# Designing a minibinder for a metallophosphoesterase surface of aromatic rings and loop backbone

The target is a metallophosphoesterase; the sequence used may be only one domain of it. The chosen site poses a mixed chemical problem. Y82, Y99, F112 and Y114 offer broad aromatic surfaces, while the loops around I77, Y99 and P115 to N118 expose polar backbone groups that need hydrogen-bonding partners. R85 adds a positive charge at one edge. A binder has to cover the rings with nonpolar side chains without leaving the polar groups unsatisfied.

Structures and binding changes here are a computational model's predictions, not laboratory observations.

Target sequence: MKYYTSDLHLSHTNIIKYENRPFTSVEEMNNTIIDNINYRLTPDDELYILGDFTLEKNPHRVSELIKRIKCKKHLIIGNHDYFTRSKDLCSLFDSVSNYLEIEDEGRTVILFHYPIQNWNLKRYGSIHLYGHVHSKEELQLKEENAFNVGVDVNNFMPVTLEELLLKRGGINGYLTTK

The binder is a 69-residue minibinder that meets the target mainly through helix 2 and strand 1. The starting design was the first current lead.

Starting design: QGRFLTDDELRERVRELGLSPDEAEYFVDASRAVLRQAPNAEITVIVPTPDGGYVELELNADADAIRIR

The predicted pose of the binder on its target:
Amino acid sequence: MKYYTSDLHLSHTNIIKYENRPFTSVEEMNNTIIDNINYRLTPDDELYILGDFTLEKNPHRVSELIKRIKCKKHLIIGNHDYFTRSKDLCSLFDSVSNYLEIEDEGRTVILFHYPIQNWNLKRYGSIHLYGHVHSKEELQLKEENAFNVGVDVNNFMPVTLEELLLKRGGINGYLTTK
Amino acid sequence: QGRFLTDDELRERVRELGLSPDEAEYFVDASRAVLRQAPNAEITVIVPTPDGGYVELELNADADAIRIR
């Protein structure tokens, strides 16, 4: 099963204030975000992280954060993922790339950290997933097939493509018993 | 709408928008990845700026071109 998330900002204490995240400490934040992933995903499920995984500078601490996530992990590099300069840290992910196009449920999915207004194959019904802009309403894409997968707009939970498409359908969609 | 940018010009332009040197290197790498993987596509990336606005980063793989608008 493929799951999507973005902008975890693990170990980034100031993000709690900047985004009004509902945590009393950075430790609580890290544990909640990681526990949500491990609760929802099995070790054989695939998580696509659309950037800004951690701002942690210490390679040992970054390694520990990556290893706490038990599923298969694919990183799309965000503008603050400086740890990806380390080949050893990158090897802890199943893949690392700046931009990725995948297939999910027979649909082409375009993965990039930033919002793309006019993404590849858009007129053929491809899906674009992005992060970076957190909860800033004016920066959200309004297109039907574009979705922000950042934790700040998804209750700190990873999401599936089916859940995103049901959300697009509004109240008429069946959220998320799957 | 702007002119084609080299990698060095993109680094400089990103820095002029108030973004860091590390972010400038990110955009060089990310723009090249997009151009390589989405051939014959015109792609418009929304890049928020520190002043609360944004710029459009236009990538044209057919022309191997980068513009900022």

## 1. A38R/A41G/V47M

Design 1 combined A38R, A41G and V47M, and its predicted binding was greatly reduced. In the lead, A38 and A41 sat in the loop before strand 1, both against the target's N120, while V47 on strand 1 covered Y114. The model could not place the altered interface with confidence, so the new contacts are unknown. One possible reason is the large, charged arginine where a small alanine had fitted. The lead was kept.

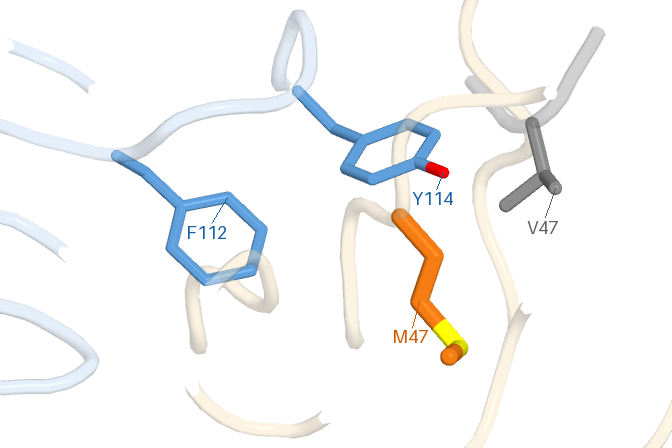
Close-up of V47M, the variant laid onto the earlier design's pose, with the old side chain gray, the new one orange and target residues F112 and Y114 blue. These views use one predicted model apiece and draw its polar contacts as dashes; only those that persist from model to model count as bonds in the text.

## 2. E23Y/V34Q/Q37M

With E23Y, V34Q and Q37M together on helix 2, predicted affinity decreased sharply. E23 had hydrogen-bonded to N79, V34 had rested on Y99 and F112, and the Q37 side chain had bonded to the backbone of Y99. No reliable placement emerged for the replacements. The set swapped polar for nonpolar and nonpolar for polar, which probably mismatched the target on both counts. The lead did not change.

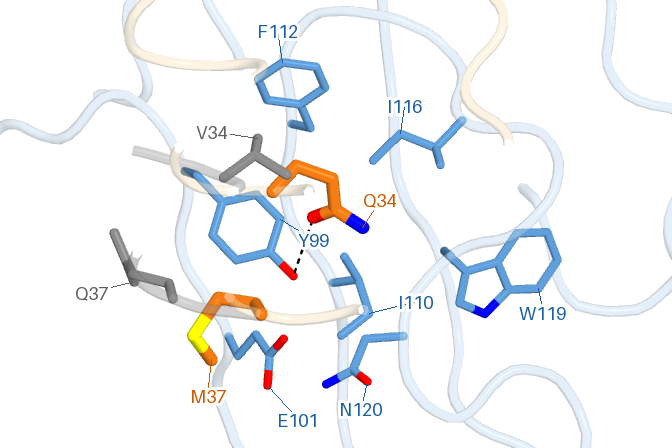
Close-up of V34Q and Q37M with target residues Y99, E101, I110, F112, I116, W119 and N120.

## 3. F27I/D29N/V45K

The modelled interaction became much weaker when F27I, D29N and V45K were introduced. On helix 2, I27 still touched Y114, and D29 had made only marginal contact with N98 to begin with. On strand 1, V45 had covered F112 and Y114, whereas K45 kept only a slight contact with Y114. The Q37 bond to the Y99 backbone also disappeared, as did contacts from I46 to P115 and P48 to Y114. A likely contributor was the charged lysine replacing a nonpolar side chain beside aromatic rings. The lead stood.

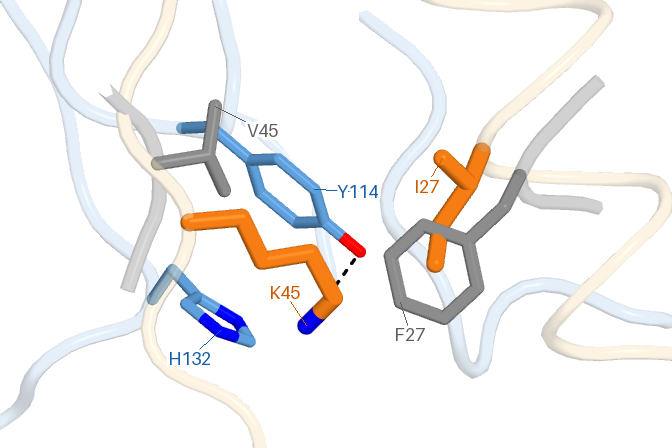
Close-up of V45K and F27I, the old binder laid onto the new pose, with target residues Y114 and H132.

## 4. L10I/A30T/I46V

Predicted binding was essentially unchanged by L10I, A30T and I46V, so the lead was retained. L10, on helix 1, had no steady target contact before or after. T30 on helix 2 still met F112. On strand 1, V46 kept the backbone pairing with P115 and its contact there, but no longer reached Q117. Valine is only slightly smaller than isoleucine and equally nonpolar, which may be why the combination was tolerated.

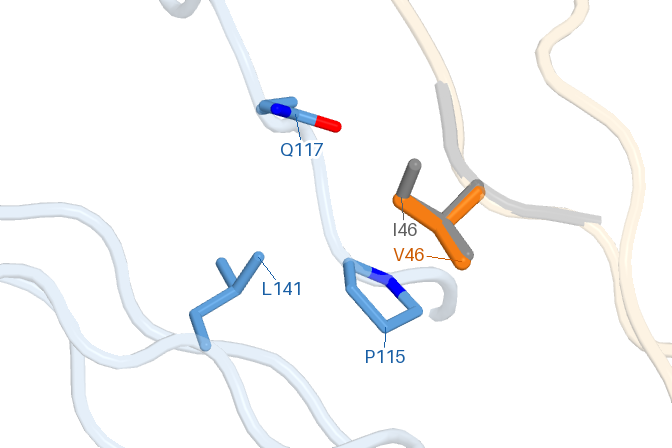
Close-up of I46V with target residues P115, Q117 and L141.

## 5. F27R/A33I/E42Y

Here F27R, A33I and E42Y were tried together, and predicted affinity was far lower. F27 had covered Y114 from helix 2, and A33, on the same helix, had lightly touched N98 and Y99. E42, at the start of strand 1, had bonded to N118 through its own backbone rather than its side chain. The new interface could not be modelled confidently. All three new side chains differ strongly in size or charge from the old ones, but the contacts do not show which one mattered. The lead remained in place.

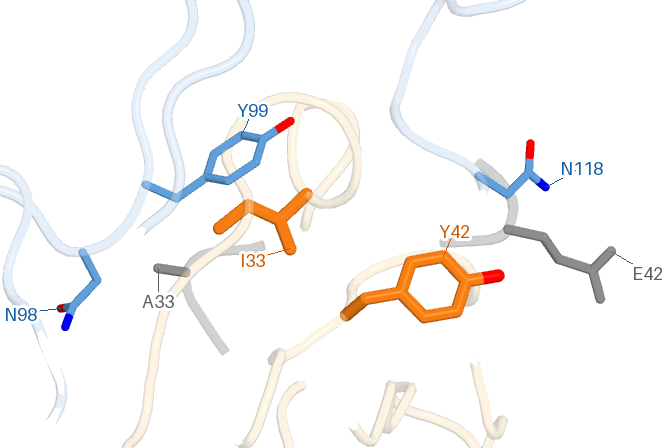
Close-up of A33I and E42Y, the variant laid onto the earlier design's pose, with target residues N98, Y99 and N118.

## 6. S20K/A30Q/A38G

Design 6 carried S20K, A30Q and A38G; the modelled interaction was much weaker. S20, in the loop before helix 2, lost its slight contact with Y82, and G38 no longer held N120. Q30, by contrast, kept F112 and added both contact and a hydrogen bond to N98. That gain evidently did not compensate, perhaps because a bulky polar side chain had replaced a small nonpolar one next to F112. The design was not carried forward.

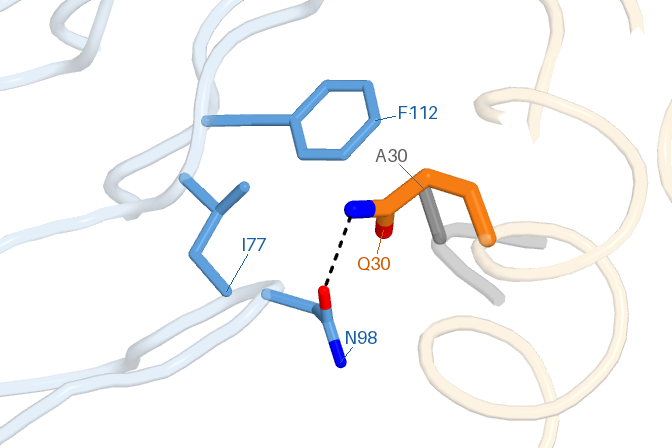
Close-up of A30Q with target residues I77, N98 and F112.

## 7. E23K/V45I/I46A

Predicted binding was strongly reduced by the set E23K, V45I and I46A. K23 on helix 2 lost the hydrogen bond to N79 and kept only a faint contact. On strand 1, I45 still met F112 but not Y114, while A46 held its backbone pairing with P115 yet lost the side-chain contacts with P115 and Q117. P48 also let go of L139. The smaller alanine, with less nonpolar surface to bury, may be part of the reason. The lead was unaltered.

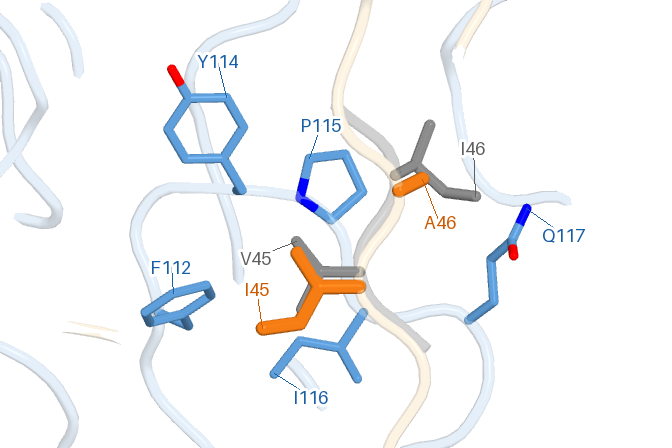
Close-up of I46A and V45I with target residues F112, Y114, P115, I116 and Q117.

## 8. A30P/I43N/V47I

A30P, I43N and V47I together gave a much lower predicted affinity. A30 had met F112 from within helix 2; on strand 1, I43 had covered I116 and V47 had covered Y114. None of the replacements could be placed confidently. Proline inside a helix commonly disrupts it, a plausible cause here, though the other two changes cannot be excluded. The lead stayed.

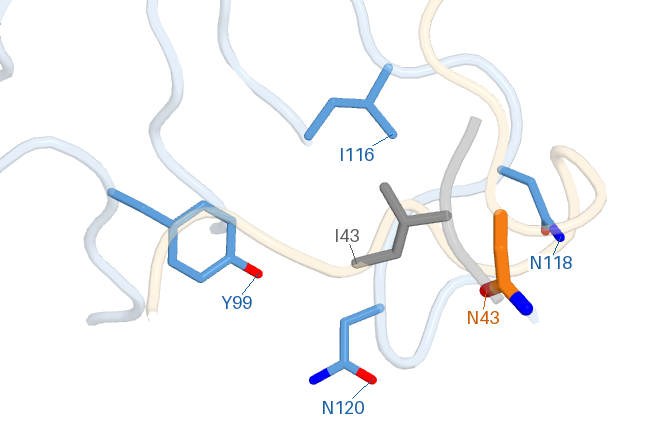
Close-up of I43N, the variant laid onto the earlier design's pose, with target residues Y99, I116, N118 and N120.

## 9. D22Q/Y26W/V47A

For D22Q, Y26W and V47A, predicted binding was reduced, though less severely than in many of the designs above. Q22 still touched Y82 but lost the salt bridge that D22 had made with R85. W26 kept the contacts of Y26 with I77, G78, N79 and Y114, and added H113 and a bond to the G78 backbone. A47 still reached Y114. Losing the negative charge opposite R85 is the clearest candidate for the drop. The lead held.

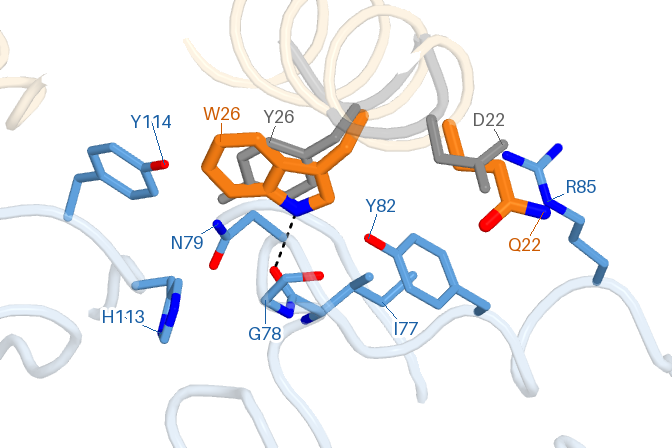
Close-up of Y26W and D22Q with target residues I77, G78, N79, Y82, R85, H113 and Y114.

## 10. E23Q/A30I/V45P

Introducing E23Q, A30I and V45P left the modelled interaction far weaker. E23 had bonded to N79, A30 had met F112, and V45 had lain against F112 and Y114. The model found no dependable arrangement for the new side chains. Proline often disturbs a strand, so V45P may have upset strand 1, but the trio does not isolate it. The same lead went forward.

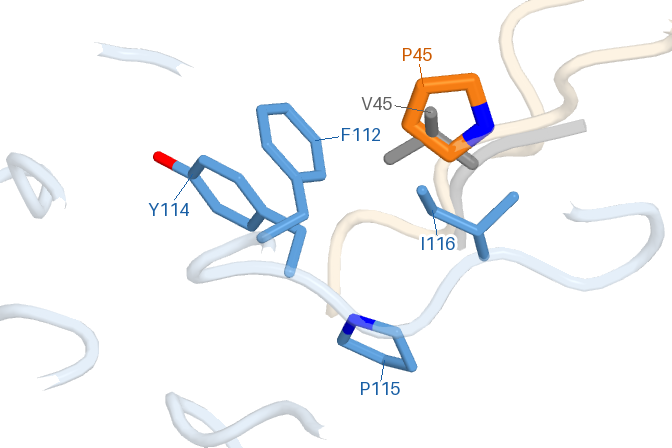
Close-up of V45P with target residues F112, Y114, P115 and I116.

## 11. F27S/A38D/I46F

With F27S, A38D and I46F, predicted affinity fell a long way. S27 replaced the broad contact of F27 on Y114 with a hydrogen bond, and D38 still met N120. F46 stayed against P115 and Q117 but lost the backbone pairing with P115. Q37 lost its bond to the Y99 backbone, and P48 its contact with L139. The large phenyl ring at 46 may have been too bulky for the strand to keep its pairing. The lead was kept.

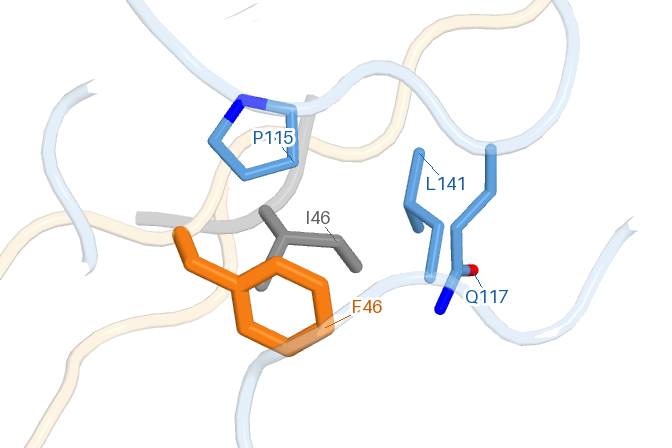
Close-up of I46F with target residues P115, Q117 and L141.

## 12. E23D/A30I/E42K

Predicted binding was much lower for the combination E23D, A30I and E42K. Yet D23 bonded to both N79 and Y114, I30 met N98 as well as F112, and K42 preserved the backbone hydrogen bond to N118. On contacts alone this looks at least as good as the lead, so they do not explain the result. The substitutions were dropped.

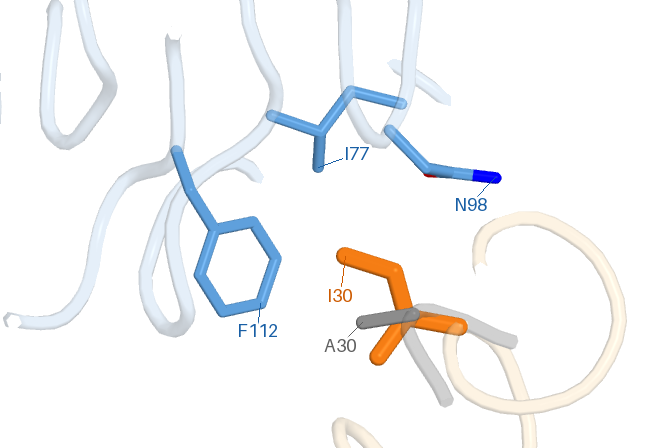
Close-up of A30I with target residues I77, N98 and F112.

## 13. D29Y/Q37F/I46Y

D29Y, Q37F and I46Y together decreased predicted affinity, and the binder's pose shifted. Y29 still only grazed N98. F37 met Y99 and N120 but could no longer bond to the Y99 backbone. Y46 left P115 and Q117 for H132, K136 and L139, and T44 lost its backbone pairing with Q117, although E42 gained one there. The much larger tyrosine at 46 probably did not fit the space isoleucine had used. The lead was not replaced.

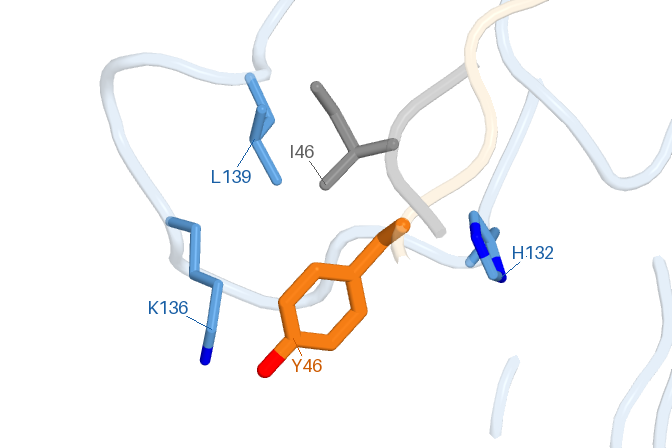
Close-up of I46Y, the old binder laid onto the new pose, with target residues H132, K136 and L139.

## 14. Y26I/F27Y/P48F

The set Y26I, F27Y and P48F made the modelled interaction much weaker. I26 touched N79 and Y82 but lost I77, G78 and Y114. Y27 kept Y114 and added N79, while F48 held H132 but exchanged Y114 and L139 for K136. Q37, I43 and V45 also lost contacts with Y99, I116 and F112 respectively. Isoleucine has no hydroxyl, so it could not replace the bond from Y26 to the I77 backbone, a likely part of the loss. The lead carried on.

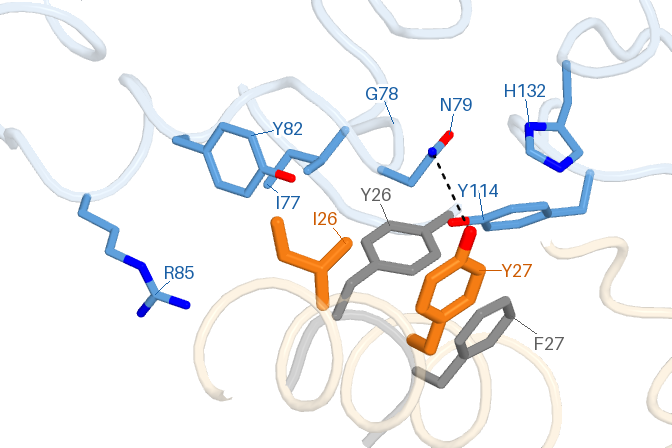
Close-up of Y26I and F27Y with target residues I77, G78, N79, Y82, R85, Y114 and H132.

## 15. E23Y/A30Q/P48L

E23Y, A30Q and P48L brought predicted binding down sharply. Y23 touched N79 without the former hydrogen bond. Q30 bonded to Y114 and the I77 backbone, and L48 used its backbone to bond to H132 while losing Y114 and L139. Meanwhile Y26 gave up its I77 backbone bond and its contacts with G78 and N79, turning to Y82 and T84. Q30 may have displaced Y26 by competing for the same polar backbone. The lead again stayed put.

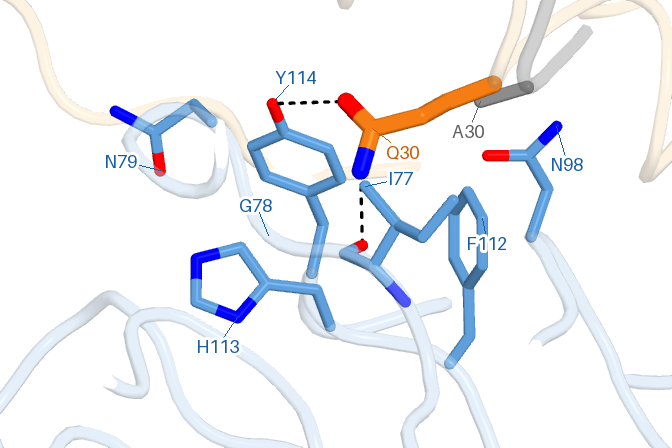
Close-up of A30Q with target residues I77, G78, N79, N98, F112, H113 and Y114.

## 16. V14L/F27A/V34I

Combining V14L, F27A and V34I improved predicted binding, and this design became the current lead, with L14, A27 and I34 carried forward. Position 14, on helix 1, had no steady target contact either way. The much smaller A27 still reached Y114, and I34 kept Y99 and F112. Y26 gained H113, but I43 lost I116 and P48 lost Y114. The contacts do not clearly account for the improvement or say which substitution produced it.

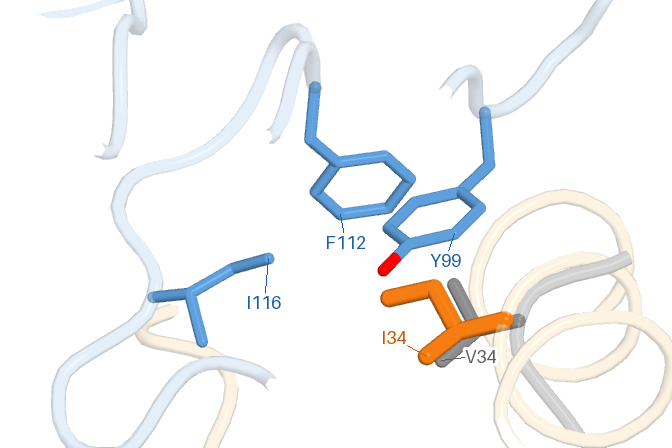
Close-up of V34I with target residues Y99, F112 and I116.

## 17. D22E/A30S/I34M

Built on the new lead, D22E, A30S and I34M together reduced predicted affinity. E22 kept Y82 but not the salt bridge to R85, even though glutamate has the same charge as aspartate. S30 still met F112. M34 held Y99 and F112 and added I116, and A38 gained Y99. The longer side chain at 22 may have suited R85 less well. The lead from design 16 was retained.

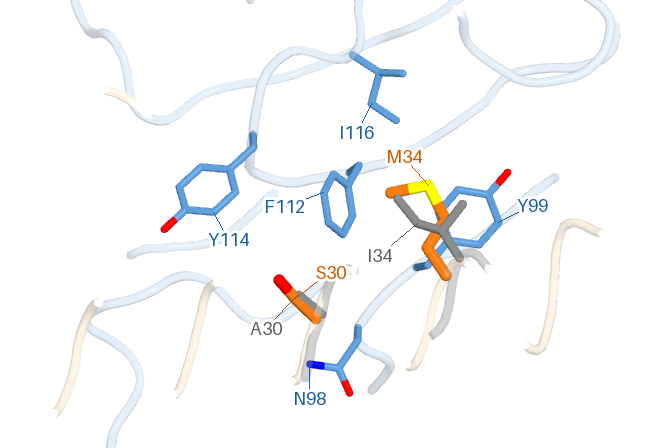
Close-up of I34M and A30S with target residues N98, Y99, F112, Y114 and I116.

## 18. A27L/I34V/I46N

A27L, I34V and I46N, again made on design 16, strengthened the modelled interaction, and the design became the current lead. L27 still covered Y114, and V34, the original residue, still met Y99 and F112. N46 kept its backbone pairing with P115 and exchanged nonpolar contacts for a hydrogen bond to Q117. E23 gained a bond to Y114, I43 recovered I116, T44 added a backbone bond to N118, and Y26 lost H113. The polar amide of N46 may suit Q117, though the trio does not isolate its effect.

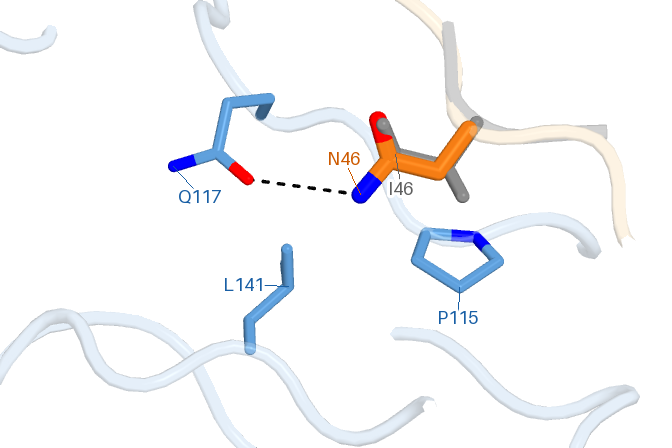
Close-up of I46N with target residues P115, Q117 and L141.

## The final design

Design 18 was the overall best. It differed from the start by V14L, F27L and I46N, and its predicted affinity was much higher than the starting design's.

Final design: QGRFLTDDELRERLRELGLSPDEAEYLVDASRAVLRQAPNAEITVNVPTPDGGYVELELNADADAIRIR

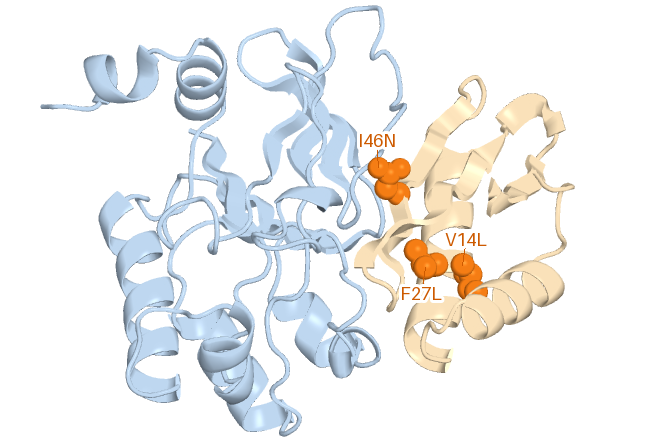
The whole final complex, with the target pale blue, the binder pale orange and the side chains that differ from the start shown as orange spheres.

## What this target wants from a binder

The predictions favor a helix 2 that pairs nonpolar cover with a few precise polar contacts. D22 is best left as aspartate: both glutamine and glutamate lost the salt bridge to R85 in designs that scored lower. Y26 supplies an aromatic ring and a bond to the I77 backbone; tryptophan preserved both, but no design carrying a change here improved. Q37 reaches the Y99 backbone, which methionine and phenylalanine cannot replace in kind. E23 is also better kept, although every change there came with others.

Against Y99 and F112, position 34 favored valine or isoleucine; glutamine and methionine appeared only in weaker designs. Facing Y114, position 27 did well with alanine or leucine, while isoleucine, tyrosine, serine and arginine all appeared in much weaker combinations. Small residues suit position 30: threonine was tolerated, but proline, isoleucine and glutamine accompanied large losses.

Strand 1 should keep its backbone pairing with P115 to N118. Position 46 accepted valine and, in the best design, asparagine; alanine, phenylalanine and tyrosine came with losses. Nonpolar I43, V45 and V47, together with P48, are the safer choices beside I116, F112, Y114 and L139. Lysine or proline at 45 is best avoided.

Since the substitutions were tested in threes, these are preferences rather than proven single-residue effects. Extra contacts alone were also a poor guide: several designs gained them and were still predicted to bind less well.